Designing an antibody against an Ectocarpus ADF-H domain

The binder covers a patch of an ADF-H domain-containing protein from Ectocarpus, where helical surfaces and nearby loops mix greasy side chains, glycines and positive charges.

Target: MQVGEAKALHTTKRSSGIDVSDASLAEAWASIRTDGEPQTNWCAFTYAEGSNSVIKLLGSGIGGVSELCSTLLDSMVAFCGVRVGDDKGSARFHRILFVGEEVGGMKKGRAALAKNAVFAVFEGASGGDHDFSSVEDLSVASVFQ

Starting antibody Fv: VH: EVQLVESGGGLVQPGGSLRLSCAASEFTISDYMMSWVRQAPGKGLEWVSVILQSGSTFYADSVKGRFTISRDNSKNTLYLQMNSLRAEDTGVYYCARNSLPGLDYWGQGTLVTVSS VL: DIQMTQSPSSLSASVGDRVTITCQASQDIEDNLNWYQQKPGKAPKLLIFDADNLYTGVPSRFSASGSGTDFTFTISSLQPEDIATYYCHQDYSDPQTFGQGTRLEIK

In silico complex, binder last:
């Protein structure tokens, strides 16, 4: 249910100063957590235009980490959720903070402070938390293979 | 009750050095960005320097090359080493925590006077 | 460097008046604008963060708005304890910068 979109822009932020109330965030993660065909297996969140506090959906898809990497820029902060399956039909769910190499110092510091508030959207992430600053490093990371 | 307590201010001649300390309690200093902000007598606030969670540092142009921000995580203490001091460096020096809600905690300041 | 210009530099108003202070950034800083109150001999206190959010414990008569380059701070009904100097502050990029301050007095 998409509720509170206008509300998120005009309301006092609750506890962390980070607004994750956009329903599309939880919906994207729910699609990744739910077994499906085709299987949604990545999503990425970023800051809404004109804000360093409101989080919006950047994208999601079925093309795995390779497709996620195609959406990322050196100048971007992104909070990503990834599903990786194995040969046994099990899935692992990972949380990724991507802070591109060109991101300025204040924005890097703010991203680090925001991590836990945004990562709370990614419920049940048993594969752990990861930090990356390079699309190249993310694209070859063995933990997602 | 987060607290920040500055110390190390005093009177110094131009060209001299001082080291300021800021002891933090009730939070872990390395979990935040930490800034120094100064205020000349009767004047406005001027940001001086920040140290990020990673340890990366940034400076105002007016102090670059003369001042060094650092921290000792084992003592939960922020420092500002001030070298080659000038009269225009005179003022009250505050340490402040950079948080998502801005500079949310400030010390009470320590006075630095640079005078011949 | 991002320059922050406050208006007015000083202001005199009566108890109960609506008070408005403006802050203009020399470039787009999105919503990364904070407001502080400083009383004589004291450290500044955070009132408003990220353009329009009230910090914990700040009375509801304080409010703010804006984004991009133009920001406004308002006291809806001035109280005697609001005598202070008010500063805007951008934390969008380093070096961080403050406005020059607005000294507020009660008539």
């Amino acid at each position: 249910m998409q509720v509170g979109e206008a509300k998120a822009l005009h309301t006092t932020k609750r506890s962390s100063g980070i607004d994750v109330s956009d329903a599309s965030l939880a919906e994207a993660w729910a699609s990744i957590r739910t077994d499906g065909e085709p299987q949604t297996n990545w999503c990425a969140f970023t800051y809404a235009e004109g804000s360093n506090s409101v989080i919006k959906l950047l994208g999601s898809g079925i093309g795995g980490v390779s497709e996620l990497c195609s959406t990322l820029l050196d100048s971007m902060v992104a909070f990503c959720g990834v599903r990786v399956g194995d040969d046994k039909g099990s899935a692992r769910f990972h949380r990724i903070l991507f802070v591109g190499e060109e991101v300025g110092g204040m924005k890097k510091g703010r991203a680090a402070l925001a991590k836990n508030a945004v990562f709370a959207v990614f419920e049940g992430a048993s594969g752990g938390d990861h930090d990356f600053s390079s699309v190249e490093d993310l694209s070859v990371a063995s933990v997602f293979q | 009750e987060v607290q920040l307590v500055e110390s190390g201010g005093g009177l110094v001649q131009p060209g001299g050095s001082l080291r300021l300390s800021c002891a933090a309690s009730e939070f872990t200093i390395s979990d935040y960005m930490m800034s120094w902000v100064r205020q000349a007598p009767g004047k406005g606030l001027e940001w001086v320097s920040v140290i990020l969670q990673s340890g990366s540092t940034f400076y105002a142009d007016s102090v670059k090359g003369r001042f060094t921000i650092s921290r000792d995580n084992s003592k939960n203490t922020l420092y500002l080493q001030m070298n080659s001091l000038r009269a225009e460096d005179t003022g009250v020096y505050y340490c402040a925590r950079n948080s998502l809600p801005g500079l949310d905690y400030w010390g009470q300041g320590t006075l630095v006077t640079v005078s011949s | 460097d991002i320059q922050m210009t406050q208006s007015p530099s000083s202001l005199s108003a009566s108890v109960g008046d609506r008070v408005t202070i403006t802050c203009q950034a020399s470039q787009d800083i999105e919503d990364n604008l904070n407001w502080y109150q400083q009383k004589p001999g004291k450290a500044p206190k955070l009132l408003i963060f990220d353009a329009d959010n009230l910090y914990t414990g700040v009375p509801s008569r304080f409010s703010a708005s804006g984004s991009g380059t133009d920001f406004t701070f308002t006291i809806s009904s001035l109280q005697p304890e609001d005598i202070a100097t008010y500063y805007c502050h951008q934390d969008y990029s380093d070096p961080q910068t403050f406005g020059q301050g607005t000294r507020l007095e009660i008539k």

H: and L: mark the binder's heavy and light chains, and unprefixed residues belong to the target. Numbering runs sequentially along each chain. All structures and binding outcomes here come from computation, not experiment.

At the start, the heavy chain lies along the helix from Gly105 to Ala114, while the light chain reaches the Gly50–Asn52 loop and Arg110. Each trial modifies the best design so far, called the parent.

Would H:L52I+L:N53D make a stronger or a weaker binder? Weaker, by prediction. In CDR-H2, H:Leu52 rests against Gly105, whereas isoleucine, which branches nearer the backbone, only grazes it. In CDR-L2, position 53 turns a touch on Lys13 into a salt bridge. That favorable charge pair is not enough, and the parent stays.

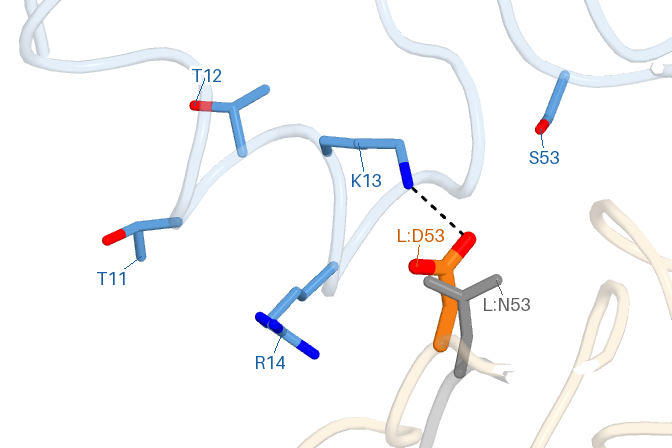
L:N53D near Lys13, with the old side chain gray, the new one orange and target residues blue. Here and below, any dashes link polar atoms that lie close in one sampled model; the discussion ignores those that don't recur across predictions.

Is H:F58P+H:S99G+L:D91S a gain or a loss for binding? A large predicted loss. Proline gives up the contact H:Phe58 makes with Gly105, and serine cannot keep L:Asp91's salt bridge to Arg110. H:Gly99 stays marginal, and H:Leu100 leaves Ser16. Either the missing ring or the missing charge could contribute here.

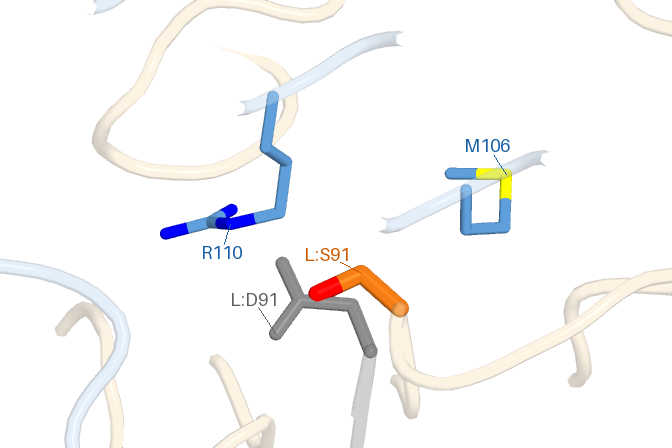
L:D91S beside Met106 and Arg110.

Is H:N98L+H:P101L+L:N53D worse at binding than the parent? No, it is predicted to be better, and becomes the new parent. In CDR-H3, H:Leu98 settles against Met106, a hydrophobic partner that asparagine only skimmed. H:Leu101 brushes Arg14 through Gly17, where proline had no stable contact, while L:Asp53 loses touch with Lys13. Elsewhere, H:Leu100 shifts from Ser16 to Gly17, and Arg110 gains a backbone hydrogen bond with L:Asp91 but loses its salt bridge to L:Asp50. Added hydrophobic contact plausibly helps, though no substitution is isolated.

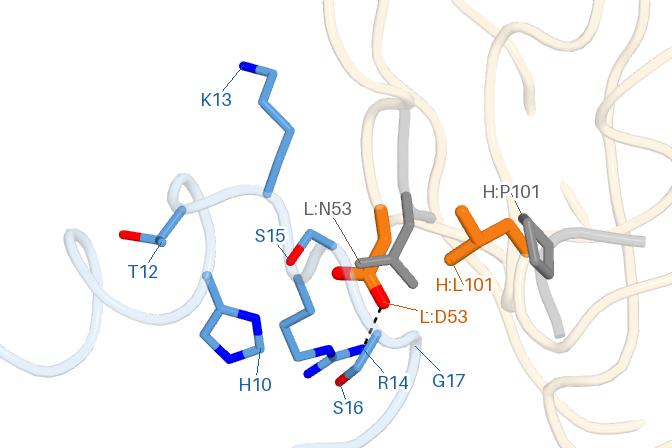
L:N53D and H:P101L near Lys13 and the Arg14–Gly17 stretch.

Which word fits the binding of H:F58L+L:S93L, stronger or weaker? Much weaker, as modelled. The light contact of H:Phe58 with Gly105 disappears, and L:Leu93 gets no more hold on Met106 than serine did. H:Met33 also leaves Met106, and L:Asp31 loses hydrogen bonds to Ser51 and Asn52, suggesting a disturbance that spreads across the interface.

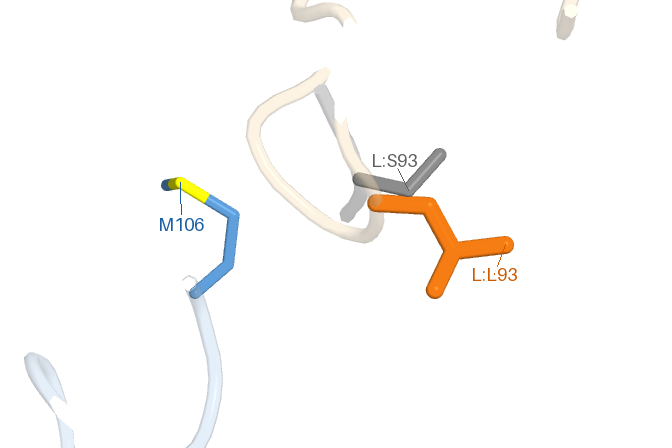
L:S93L beside Met106.

Would L:N32A+L:Q96N be a stronger or a weaker candidate? Stronger, the prediction says, so both substitutions carry forward. In CDR-L1, alanine surrenders L:Asn32's hydrogen bonds to Asn52 and Arg110, while position 96 remains at the fringe of Met106. L:Asp50 regains Arg110, L:Asp52 pairs with Lys7, and H:Phe58 closes on Gly105. Against that, H:Met33 and H:Leu98 loosen from Met106, and L:Asp91 loses its bond to Arg110. Smaller side chains may let their neighbors settle better.

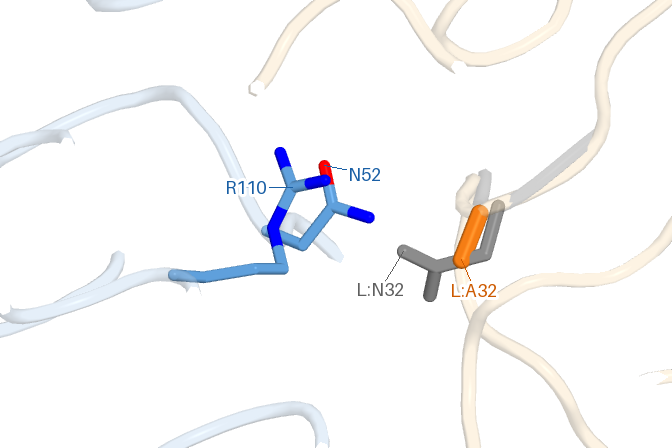
L:N32A near Asn52 and Arg110.

Does H:S99A+L:D31Y+L:N96R gain or lose binding? It loses heavily in the prediction, and no reliable bound arrangement emerges. In the parent, L:Asp31 hydrogen-bonds to Ser51 and the Asn52 backbone, while the other positions make only faint contact. A bulky tyrosine might disrupt those bonds, and arginine might suit this positive surface poorly, but both explanations are guesses.

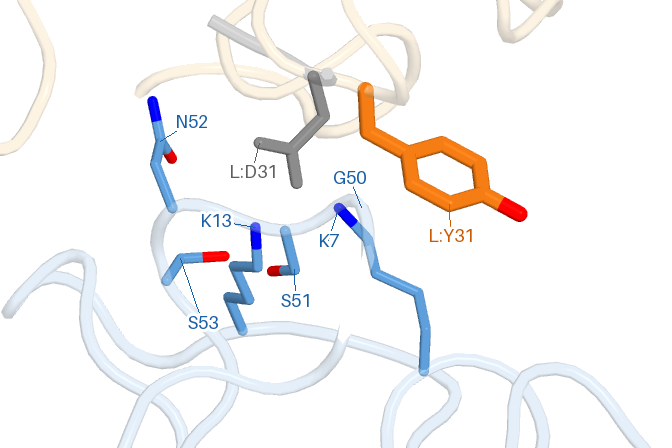
L:D31Y near Gly50, Ser51 and Asn52, with the variant overlaid on the earlier design's pose.

Is L:D53S+L:D91S+L:N96Q worse than the parent? No, predicted binding is equivalent, and the parent stays. L:Ser53 hydrogen-bonds to Lys13, which aspartate was not holding, and the longer L:Gln96 reaches Met106, as do H:Met33 and H:Leu98. The Lys7 salt bridge goes. L:Asp91 has only glancing contacts in this parent, so serine probably sacrifices little.

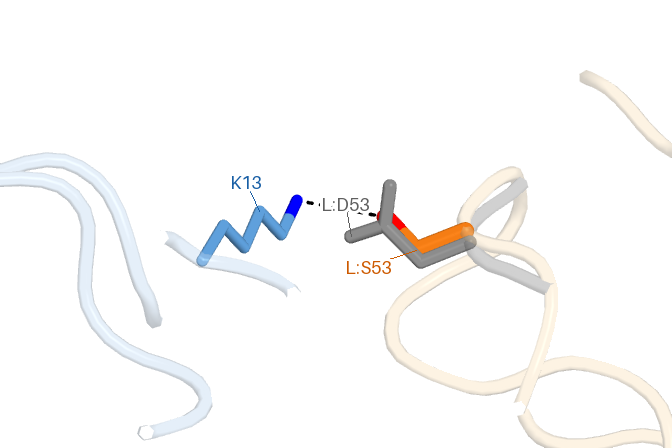
L:D53S beside Lys13.

Stronger or weaker: which describes H:L52I+L:D52T+L:D53S? Neither, as computed binding is about equal. Isoleucine preserves the Gly105 contact this time, L:Thr52 drops the salt bridge to Lys7, and L:Ser53 just reaches Lys13. H:Met33 and L:Asp94 gain contact with Met106. The Lys7 pairing appears dispensable, and nothing is carried forward.

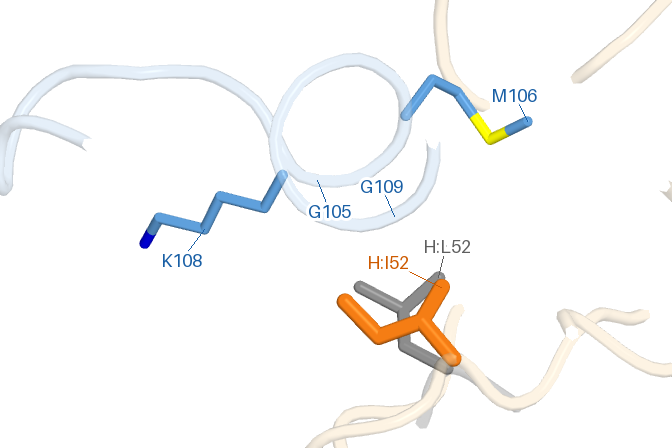
H:L52I near Gly105, Met106, Lys108 and Gly109.

Would H:L52I+L:D91S+L:P95V bind more strongly or more weakly? More strongly, by prediction, making it the new parent. H:Ile52 keeps Gly105, L:Ser91 only skims Met106, and CDR-L3 position 95 lacks stable target contact before and after. The Lys7 bridge goes, while H:Met33, H:Val50 and H:Leu98 gather around Met106. Replacing the rigid proline may help this hydrophobic cluster form, but that substitution is never tested alone.

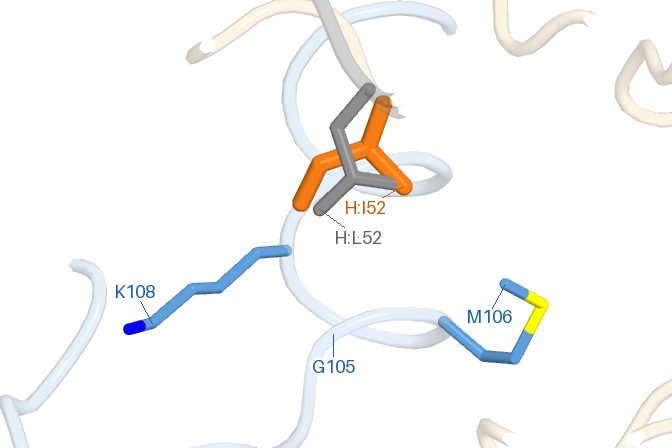
H:L52I near Gly105, Met106 and Lys108.

Is H:D31Q+L:S91T a gain or a loss? Seemingly a wash for predicted binding, so the parent stays. CDR-H1 position 31 still only brushes Leu113, and L:Thr91 stays as peripheral to Met106 as serine. These polar swaps probably sit too far out to matter.

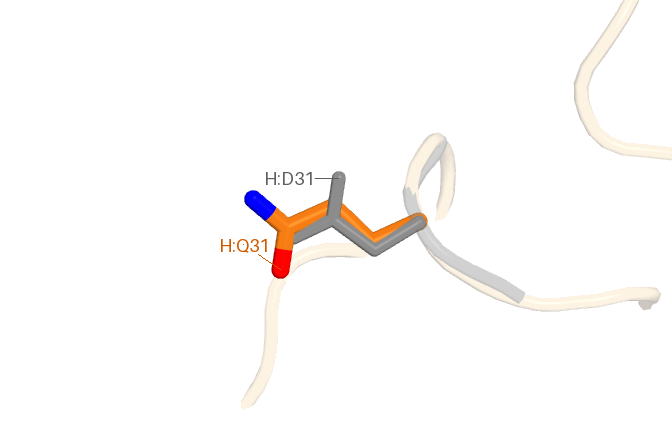
H:D31Q, with no target residue close enough to be drawn.

Is L:Y92S+L:S93H a worse binder than the parent? No, it is modelled as equivalent and is not kept. Both CDR-L3 positions remain at the edge of Met106. L:Glu30 gains bonds to Asn52 and Lys107, perhaps offsetting the lost contacts of H:Leu98 with Met106, L:Asp31 with Ser51, and L:Asp50 with Asn52.

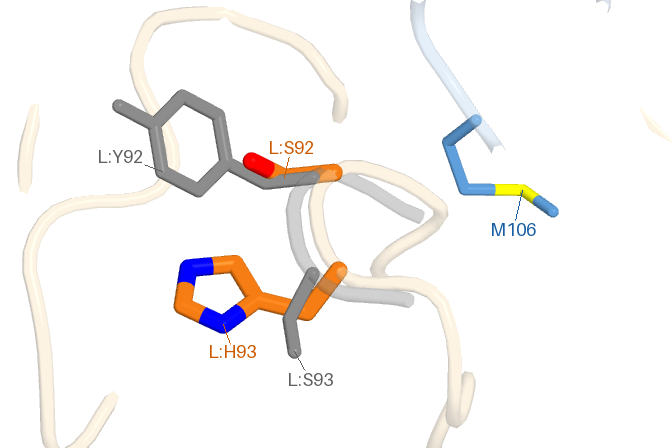
L:Y92S+L:S93H beside Met106.

Is stronger or weaker the word for H:D31T+L:D52Y+L:N96Y? Weaker, in the prediction. H:Thr31 remains marginal, and L:Tyr52 grazes His10, where aspartate had no stable partner. L:Tyr96 presses against Met106 and L:Asp94 reaches Gly104, but H:Val50 loses Met106. The large ring may displace a useful contact in making its own.

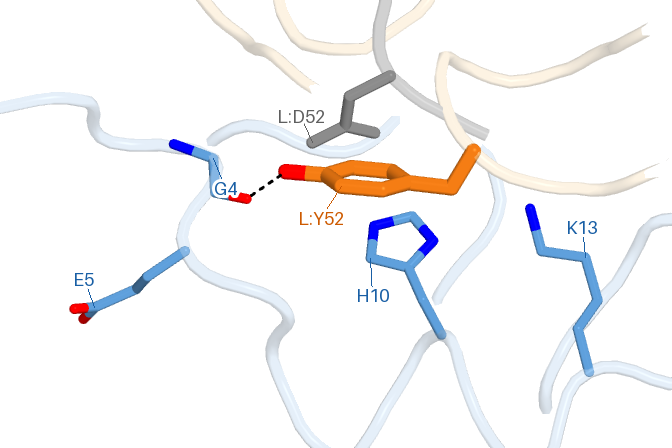
L:D52Y near His10 and Lys13.

Would H:V50I+L:D31S+L:D50R be a stronger or a weaker candidate? Weaker, the model suggests, and the binder shifts position. H:Ile50 retains Met106, but L:Ser31 abandons the hydrogen bonds to Ser51 and Asn52. Reversing the charge of L:Asp50 removes its bonds to Arg110 and Asn52, and the arginine turns to Gly17 and Ser53. Although L:Ser91 gains a backbone bond with Arg110, H:Leu98 leaves Met106 and H:Leu100 leaves Gly17. The aspartates probably help position the antibody.

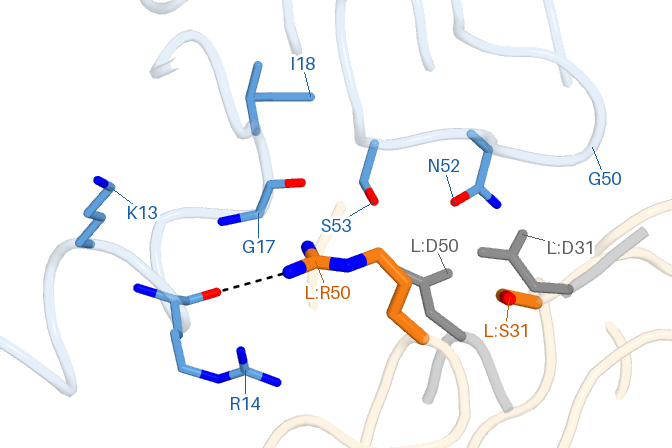
L:D50R+L:D31S near Gly17, Asn52 and Ser53.

Is H:L100F+H:L101K a gain or a loss for binding? A predicted loss. H:Phe100 keeps most of leucine's hydrophobic neighbors and adds Ser16, and H:Lys101 turns a faint contact into a hydrogen bond with the Ser15 backbone. L:Glu30 gains Asn52 and Lys107, and L:Phe49 meets Gly17, but L:Asp31 loses its bond to Ser51 and L:Asp50 its bond to Asn52. Extra bulk or positive charge may unsettle the fit.

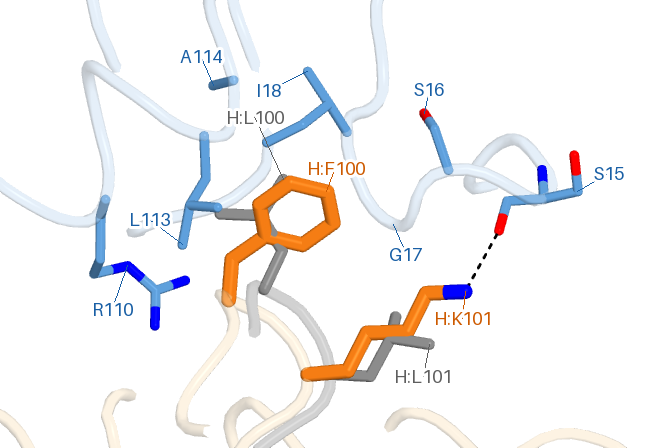
H:L100F+H:L101K near Ser15, Ser16, Ile18, Arg110 and Leu113.

The best design overall comes from the ninth trial and carries H:L52I+H:N98L+H:P101L+L:N32A+L:N53D+L:D91S+L:P95V+L:Q96N. It is predicted to bind far better than the start, with a confidently modelled interface.

Final design: VH: EVQLVESGGGLVQPGGSLRLSCAASEFTISDYMMSWVRQAPGKGLEWVSVIIQSGSTFYADSVKGRFTISRDNSKNTLYLQMNSLRAEDTGVYYCARLSLLGLDYWGQGTLVTVSS VL: DIQMTQSPSSLSASVGDRVTITCQASQDIEDALNWYQQKPGKAPKLLIFDADDLYTGVPSRFSASGSGTDFTFTISSLQPEDIATYYCHQSYSDVNTFGQGTRLEIK

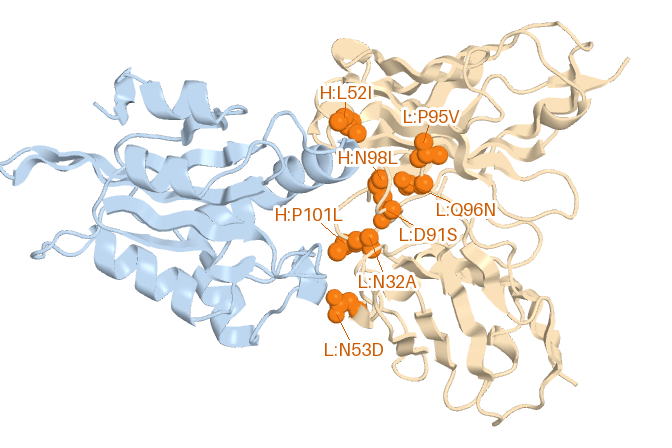
The final complex, with the target pale blue, the binder pale orange and side chains that differ from the start as orange spheres.

The predictions favor hydrophobic cover along the target's helix: H:Met33, H:Val50 and H:Leu98 around Met106, H:Ile52 and aromatic H:Phe58 over Gly105, and H:Tyr32 against Leu113. H:Leu100 fits among Ile18, Arg110, Leu113 and Ala114, while polar H:Gln53 bonds to the Gly109 backbone. On the light chain, they favor aspartates, with L:Asp31 at Ser51 and Asn52, L:Asp50 at Asn52 and Arg110, and L:Asp94 at the Gly105–Met106 backbone. Salt bridges to Lys7 and Lys13 appear optional.

Although these lessons come from combined substitutions, the predictions argue against replacing H:Phe58, L:Asp31 or L:Asp50, enlarging H:Leu100, putting arginine or tyrosine at light-chain position 96, or adding positive charge against this already positive surface.